Side-chain changes in a minibinder against a DUF86 protein

The target is a DUF86 domain-containing protein from Methanobrevibacter, with this sequence: MGNRDLEYLDNIIDYCDKVEKILNEFDSNYDEFIVNDIFQLSCSMCIIQIGENVDRLSDDFKENYNHIPWRSIKDMRNIMTHKYESAEFDVMWYALTVEVPELKEELVKLKNINL

We start from this 67-residue minibinder: VNLYKQHKATADAFAADPDVSKQAVKELAQGFLADFDDIFNNPDVDKDDIRELIDQILELLLKKAKE

Predicted complex (target, then binder):
């Protein structure tokens, strides 16, 4: 694992934590998510940071940990940046409430093994 | 056109303005998200600058969530 990959991992984990904090601030309320622009936009900013840091991870790193769905995380970023397509709230919500916590859990395990 | 510089200038102005409206901050974030692929793929824009701008916009949004 390269030294720069650890920096990117730390950033991803930090933004996964921010997603969790935002979800908690709004009581993990899906009905609020679909009508509250601040809730949606705050989550979108976190997701694009996660995606940007995933893109910066080395190809060797992603190949070595290919059980992590790196392509799906990149796709999530693209969905969040195309706000005009309103039919994707359930996809956004699944990403925020399932995929982000799972990603955090996997990256924390990975850091613990490589310490 | 340098879309990063346009959004950065707006974000800086909003960070310095204690009276900025919730709607103005939402419009900044929406416009940035709409332009993100063009900003990210512009080779003249430093990726670290993009990250800092995203953090600045997020901070503005979360401040308005508490009002």
């Amino acid at each position: 694992m390269g030294n720069r990959d650890l920096e990117y991992l730390d950033n991803i984990i930090d933004y996964c934590d921010k997603v969790e904090k935002i979800l908690n601030e709004f009581d993990s309320n899906y009905d609020e998510f679909i009508v509250n622009d601040i809730f949606q936009l705050s989550c979108s900013m976190c997701i694009i940071q996660i995606g940007e840091n995933v893109d910066r991870l080395s190809d060797d790193f992603k190949e070595n940990y290919n059980h992590i769905p790196w392509r799906s995380i990149k796709d999530m970023r693209n969905i969040m940046t195309h706000k005009y397509e309103s039919a994707e709230f359930d996809v956004m919500w699944y990403a925020l409430t399932v995929e982000v916590p799972e990603l955090k859990e996997e990256l924390v395990k990975l850091k613990n093994i490589n310490l | 056109v340098n879309l990063y510089k346009q959004h950065k200038a707006t974000a800086d102005a909003f960070a310095a303005d204690p009276d900025v409206s919730k709607q103005a901050v939402k419009e900044l974030a929406q416009g940035f998200l709409a332009d993100f692929d063009d900003i990210f793929n512009n080779p003249d824009v430093d990726k670290d600058d993009i990250r800092e701008l995203i953090d600045q916009i997020l901070e503005l949004l979360l401040k308005k969530a508490k009002e």

All the structures and binding outcomes here are computed predictions, and none has been measured in an experiment.

Our first step changes lysine 26 to tyrosine, in the binder's second helix. Predicted engagement of the target wanes sharply. The lysine lies against the target's Asp37, Ile38 and Leu41 and forms a salt bridge with that aspartate. Tyrosine still reaches Asp37 and Leu41, but gives up the charge pairing and the contact with Ile38, perhaps because a rigid ring cannot follow the surface as a flexible chain can. The starting design remains the parent, meaning the best design so far, on which each step is made.

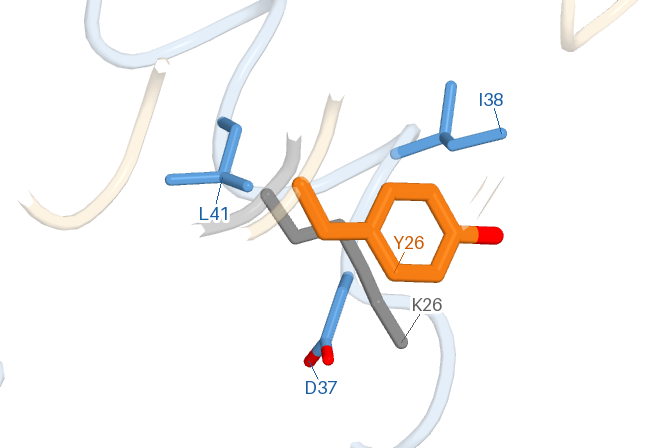
Lysine 26 to tyrosine, with the old side chain in gray, the new one in orange, and target residues Asp37, Ile38 and Leu41 in blue. These views use one predicted model apiece and draw its polar contacts as dashes; the description keeps to bonds found in a majority of the models.

Step two changes isoleucine 57 to methionine, in the third helix. The model reports essentially unaltered binding. Both side chains rest on the target's Met45, which the binder's Leu61 now touches too. One hydrophobic residue seems to stand in for the other, and we keep the isoleucine.

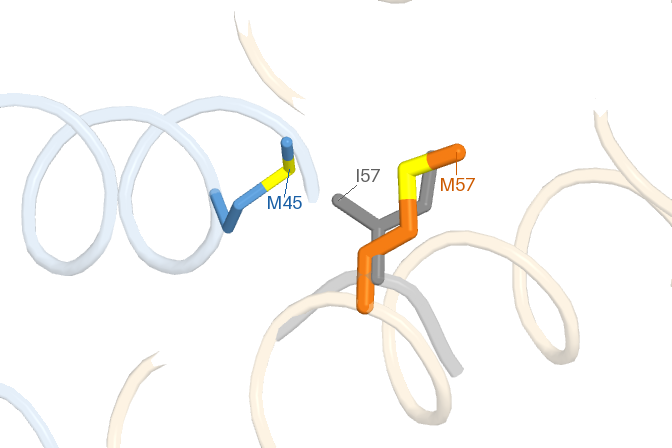
Isoleucine 57 to methionine, beside the target's Met45.

Step three changes lysine 66 to arginine, near the end of the same helix. Predicted binding holds. The lysine only grazes the target's Glu25, whereas arginine forms a salt bridge with it. A charge pair at the rim of an interface competes with water, which may be why this one adds so little. Lys66 stays.

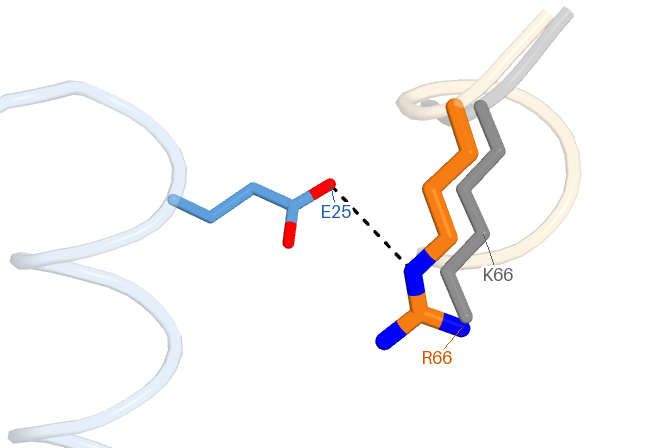
Lysine 66 to arginine, beside the target's Glu25.

Step four makes two substitutions in the third helix, isoleucine 57 to valine and leucine 61 to methionine. Relative to the parent, the pair is predicted to strongly disfavor complex formation. In the parent, Ile57 sits against the target's Met45 and Leu61 against its Leu41. The variant cannot be placed reliably on the target, so we have no new contacts to inspect and cannot divide the blame. Neither substitution is kept.

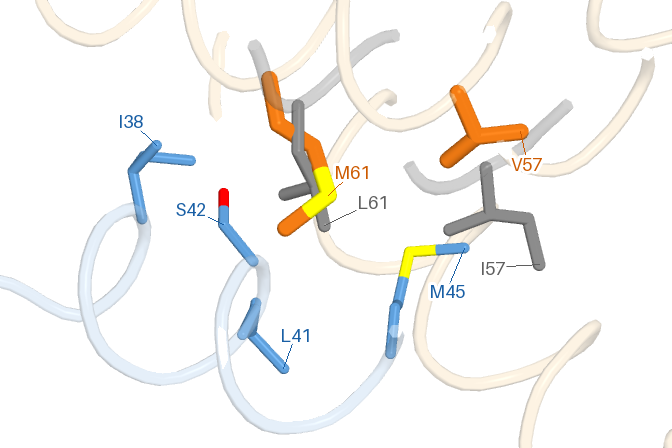
Isoleucine 57 to valine and leucine 61 to methionine, with the target's Ile38, Leu41, Ser42 and Met45.

Step five changes phenylalanine 40 to valine, in the second helix. With this valine included, the binder is expected to outbind the parent. The phenylalanine presses on the target's Glu52, while the shorter valine hardly reaches it. A large hydrophobic ring is a poor partner for a carboxylate that prefers to stay hydrated, so withdrawing it plausibly relieves a mismatch. We carry Val40 forward in a new parent.

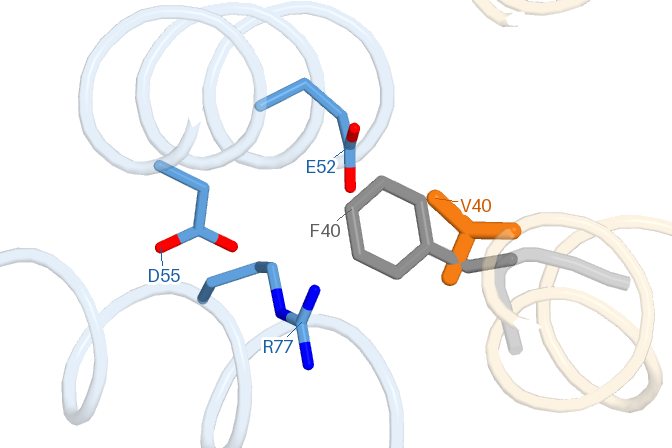
Phenylalanine 40 to valine, with the target's Glu52, Asp55 and Arg77.

Step six combines lysine 26 to methionine with isoleucine 54 to tryptophan. Should both be made, recognition of the target is predicted to deteriorate badly. Methionine keeps the target's Asp37 and Ile38 but loses Leu41. In the third helix, tryptophan retains the isoleucine's contacts with the target's Met45, Ile48 and Gln49 and adds Tyr15. Meanwhile, the binder's Phe32, Leu33 and Phe36 lose the target's Met45, Ser44 and Ile48, respectively. The bulky ring may be propping the second helix away, though neither substitution is tested alone. We discard both.

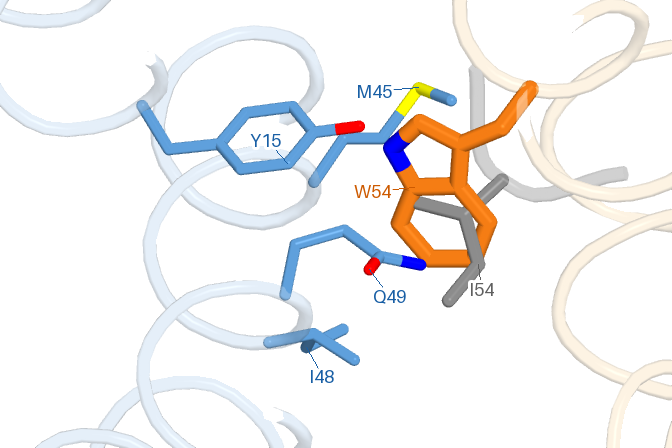
Isoleucine 54 to tryptophan, with the target's Tyr15, Met45, Ile48 and Gln49.

Step seven pairs phenylalanine 32 to arginine, in the second helix, with leucine 58 to glutamate, in the third. Modelled engagement falls steeply. Arginine keeps the ring's contact with the target's Met45 but loses Ile48. Glutamate stays beside the target's Lys18 and Ser42 but loses Met45, and the binder's hydrogen bonds to Gln49 from Arg51 and Asp55 disappear. Bringing charges onto a hydrophobic patch is probably costly, although we cannot say which matters more. The parent stands.

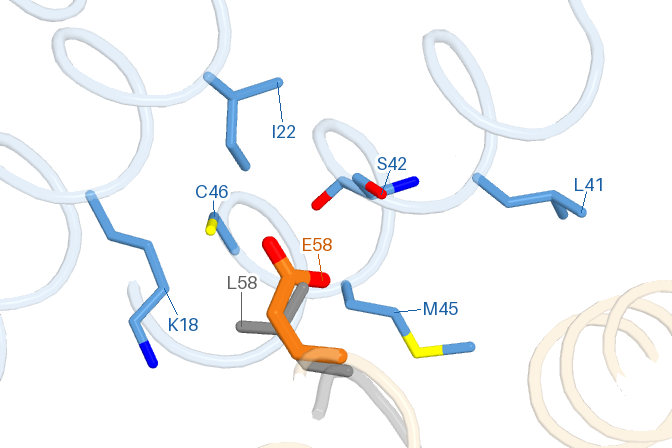
Leucine 58 to glutamate, with target residues including Lys18, Ser42 and Met45.

Step eight changes leucine 61 to proline. The model reports severely impaired binding. The leucine rests on the target's Leu41, and with proline there is no trustworthy arrangement of the complex. Proline lacks both the leucine's reach and the backbone hydrogen that a helix needs, so it may damage the packing and the third helix together. We keep Leu61.

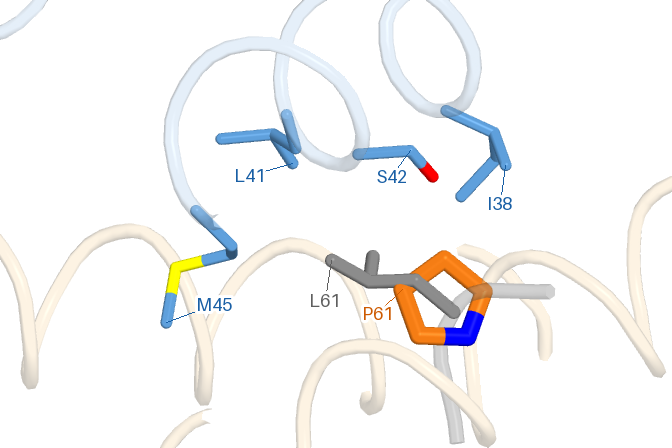
Leucine 61 to proline, with the target's Ile38, Leu41, Ser42 and Met45.

Step nine returns to lysine 66 to arginine, now with Val40 present. Computed binding holds about level. Arginine again turns a glancing contact with the target's Glu25 into a salt bridge, and also lies against that residue. Elsewhere the binder gains a contact with Ile38, but loses one with Glu52 along with hydrogen bonds to Gln49. These shifts may cancel, and the arginine is not adopted.

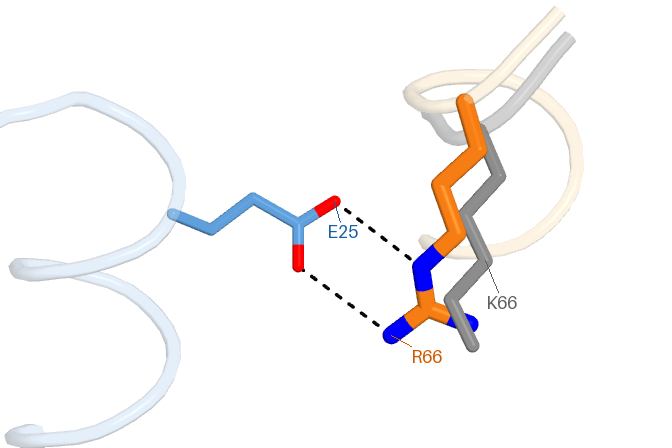
Lysine 66 to arginine, shown with the target's Glu25.

Step ten changes leucine 61 to phenylalanine. Compared with the parent, this seems in the model to weigh heavily against complex formation. Where leucine meets the target's Leu41, we now have no dependable structure to read. Since phenylalanine is also hydrophobic, the likely difficulty is its size and flat shape. The leucine stays.

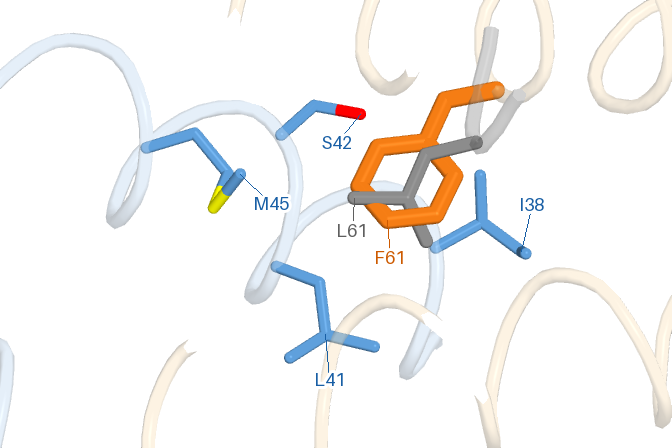
Leucine 61 to phenylalanine, with the target's Ile38, Leu41, Ser42 and Met45.

Step eleven changes isoleucine 54 to tyrosine. As long as it carries this tyrosine, the binder is expected to underperform the parent. The new residue keeps the target's Met45 and Gln49 and forms a hydrogen bond to the Met45 backbone, but loses Ile48. On the binder's second helix, Lys26, Phe32 and Leu33 all give up contacts. This echoes the tryptophan variant and suggests that a ring here crowds the neighboring helix off the target. We leave it behind.

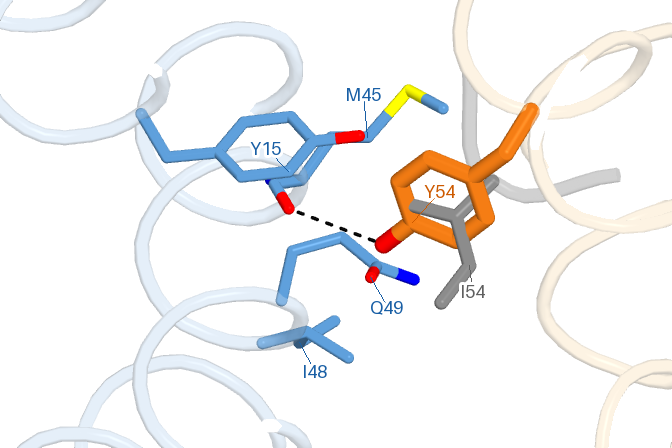
Isoleucine 54 to tyrosine, with the target's Tyr15, Met45, Ile48 and Gln49.

Step twelve changes alanine 29 to methionine, in the second helix. Should we make it, predicted recognition deteriorates greatly. Alanine sits against the target's Leu41, and methionine extends to Met45 as well. The binder also gains contacts with Ile38, but loses its contact with Ser44 and hydrogen bonds to Gln49. A small residue here probably lets the helices seat closely, so Ala29 remains.

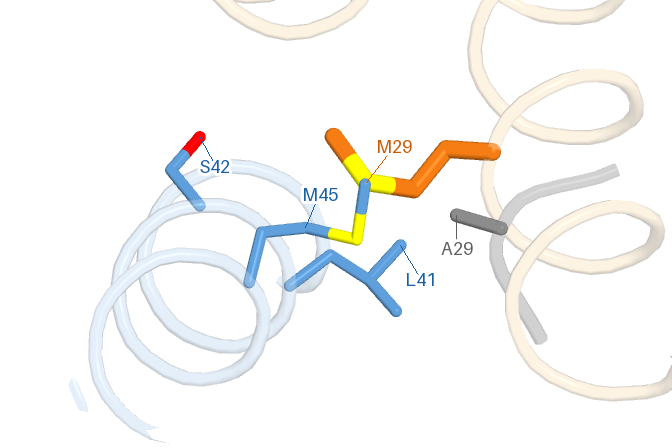
Alanine 29 to methionine, with the target's Leu41, Ser42 and Met45.

Step thirteen changes leucine 61 to alanine. Predicted engagement drops a long way. Alanine cannot reach the leucine's partner, the target's Leu41, and only brushes Ile38 and Ser42. Farther along the helix, the binder's Ile54 loses the target's Ile48, and its Asp48 loses a salt bridge to Arg56. Leu61 appears to steady the whole third helix, and we keep it.

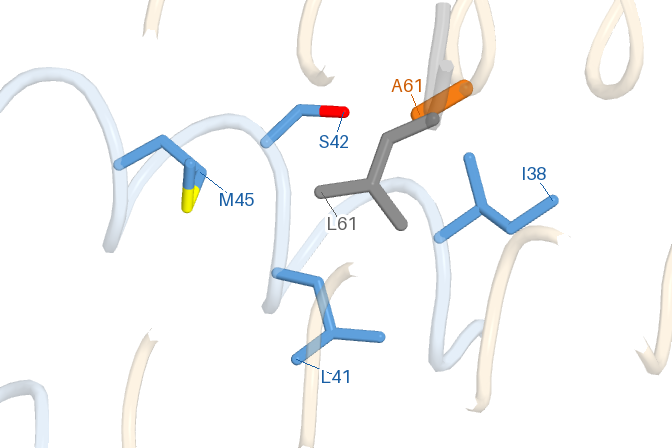
Leucine 61 to alanine, with the target's Ile38, Leu41, Ser42 and Met45.

Step fourteen changes phenylalanine 36 to leucine, in the second helix. The model's output is roughly unaltered binding. The ring touches the target's Ile48, Glu52 and Arg77, and leucine keeps Ile48 and Arg77. A smaller hydrophobic side chain seems adequate here, but offers no advantage, so Phe36 stays.

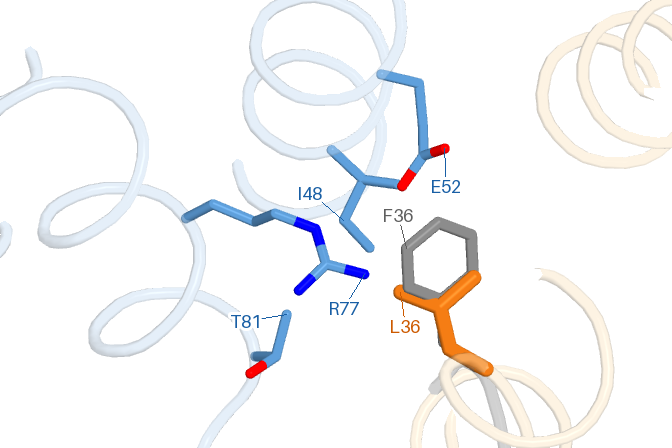
Phenylalanine 36 to leucine, with the target's Ile48, Glu52, Arg77 and Thr81.

Step fifteen changes lysine 26 to tryptophan. Predicted binding worsens. Tryptophan retains the target's Asp37 and Leu41 and donates a hydrogen bond to the aspartate, but like tyrosine it loses the lysine's contact with Ile38. Aromatic rings appear to fit this spot poorly, even with a polar partner available. The parent is unchanged.

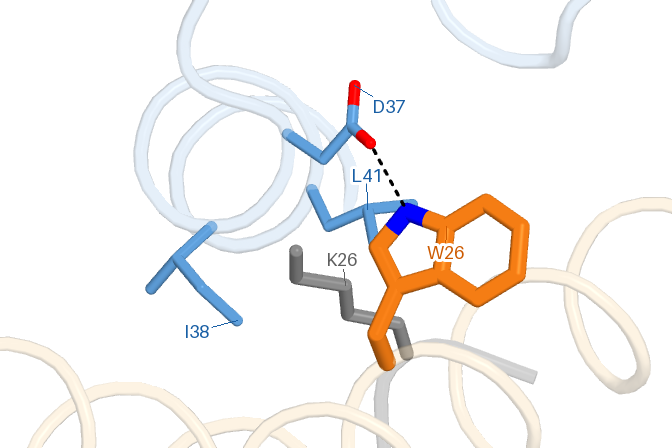
Lysine 26 to tryptophan, with the target's Asp37, Ile38 and Leu41.

Step sixteen changes leucine 62 to glutamine, in the third helix. Relative to the parent, this seems to leave modelled complex formation unaffected. A hydrophobic contact with the target's Ile22 gives way to a hydrogen bond with its Ser42. The trade looks about even, and we retain the leucine.

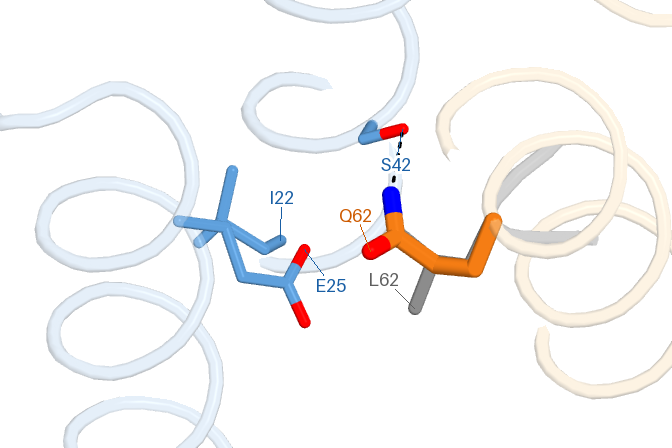
Leucine 62 to glutamine, with the target's Ile22, Glu25 and Ser42.

Step seventeen combines valine 1 to methionine with lysine 26 to isoleucine. With both included, the binder is predicted to outbind the parent. Position 1 lies in a loop and makes no lasting target contact in either form. Isoleucine touches the target's Asp37, Ile38 and Leu41, just as the lysine does, and a compact, uncharged chain may suit the two hydrophobic partners better. That makes position 26 the likelier source of the gain, but this step does not separate the two. Both go into the new parent.

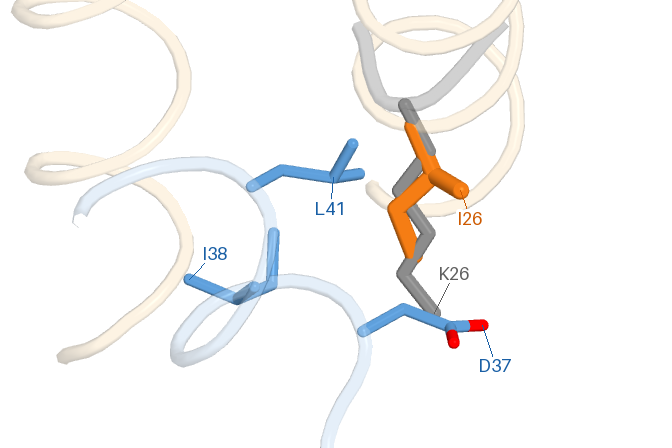
Lysine 26 to isoleucine, with the target's Asp37, Ile38 and Leu41.

Step eighteen changes isoleucine 26 to valine. Should this be made, recognition is expected to continue much as before. Valine is one carbon smaller, yet still meets the target's Asp37, Ile38 and Leu41, which supports the idea that a compact branched side chain suits the site. We stay with Ile26.

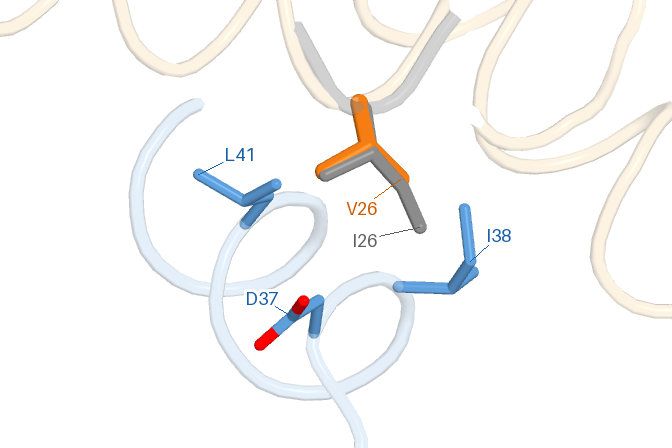
Isoleucine 26 to valine, with the target's Asp37, Ile38 and Leu41.

Step nineteen changes isoleucine 54 to asparagine. Predicted engagement of the target intensifies. Asparagine lets go of the target's Ile48 but stays against Met45 and Gln49, forming hydrogen bonds to the Met45 backbone and to Gln49. The binder's Arg51 and Asp55 give up their own hydrogen bonds to Gln49, its Leu58 loses Met45, and its Asp48 gains a salt bridge with the target's Arg4 while nearing the like-charged Glu7. Tyrosine also bonds to the Met45 backbone, so asparagine's advantage is probably that it supplies polar contacts without the bulk. We keep it.

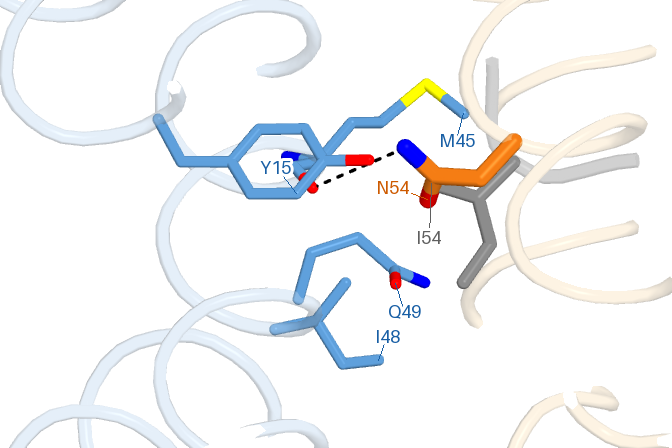
Isoleucine 54 to asparagine, with the target's Tyr15, Met45, Ile48 and Gln49.

The best design of the series therefore carries Met1, Ile26, Val40 and Asn54. Its predicted binding is far better than that of the start, and its interface is modelled with confidence. Here is its sequence: MNLYKQHKATADAFAADPDVSKQAVIELAQGFLADFDDIVNNPDVDKDDIRELNDQILELLLKKAKE

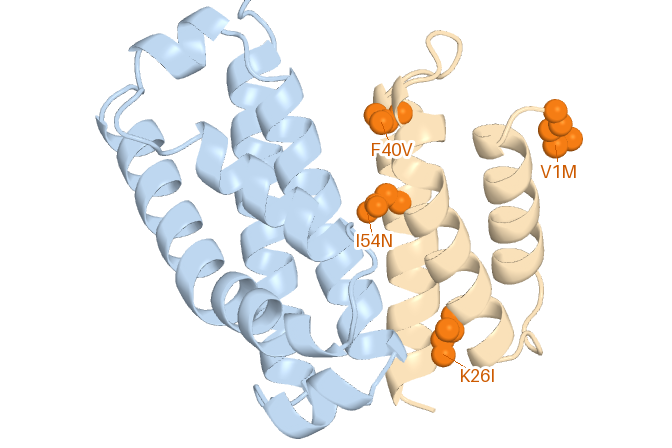
The whole final complex, with the target in pale blue, the binder in pale orange, and side chains that differ from the start as orange spheres.

So what does this target want from a binder? The predictions favor two helices covering the hydrophobic strip formed by the target's Ile38, Leu41, Met45 and Ile48. On the binder, that means isoleucine or valine at 26, a small alanine at 29, and hydrophobic side chains at 32, 33, 36, 57 and 58, with some latitude at 36 and 57. Leucine is strongly favored at 61, where every variant tried fares far worse. Toward the polar end of the site, the predictions favor asparagine at 54, bonding to the target's Gln49 and Met45 backbone, and a modest valine at 40 beside its Glu52. The final model also pairs the binder's Asp37 with the target's Arg77, and its Asp48 with Arg4 and Arg56, though no step tests those aspartates.

The predictions argue against aromatic rings at binder positions 26, 40, 54 and 61, extra bulk at 29, proline or alanine at 61, and charges introduced together at 32 and 58. New polar contacts from 62 and 66 make little difference. An added contact seems to help only when the rest of the binder can stay seated on the target.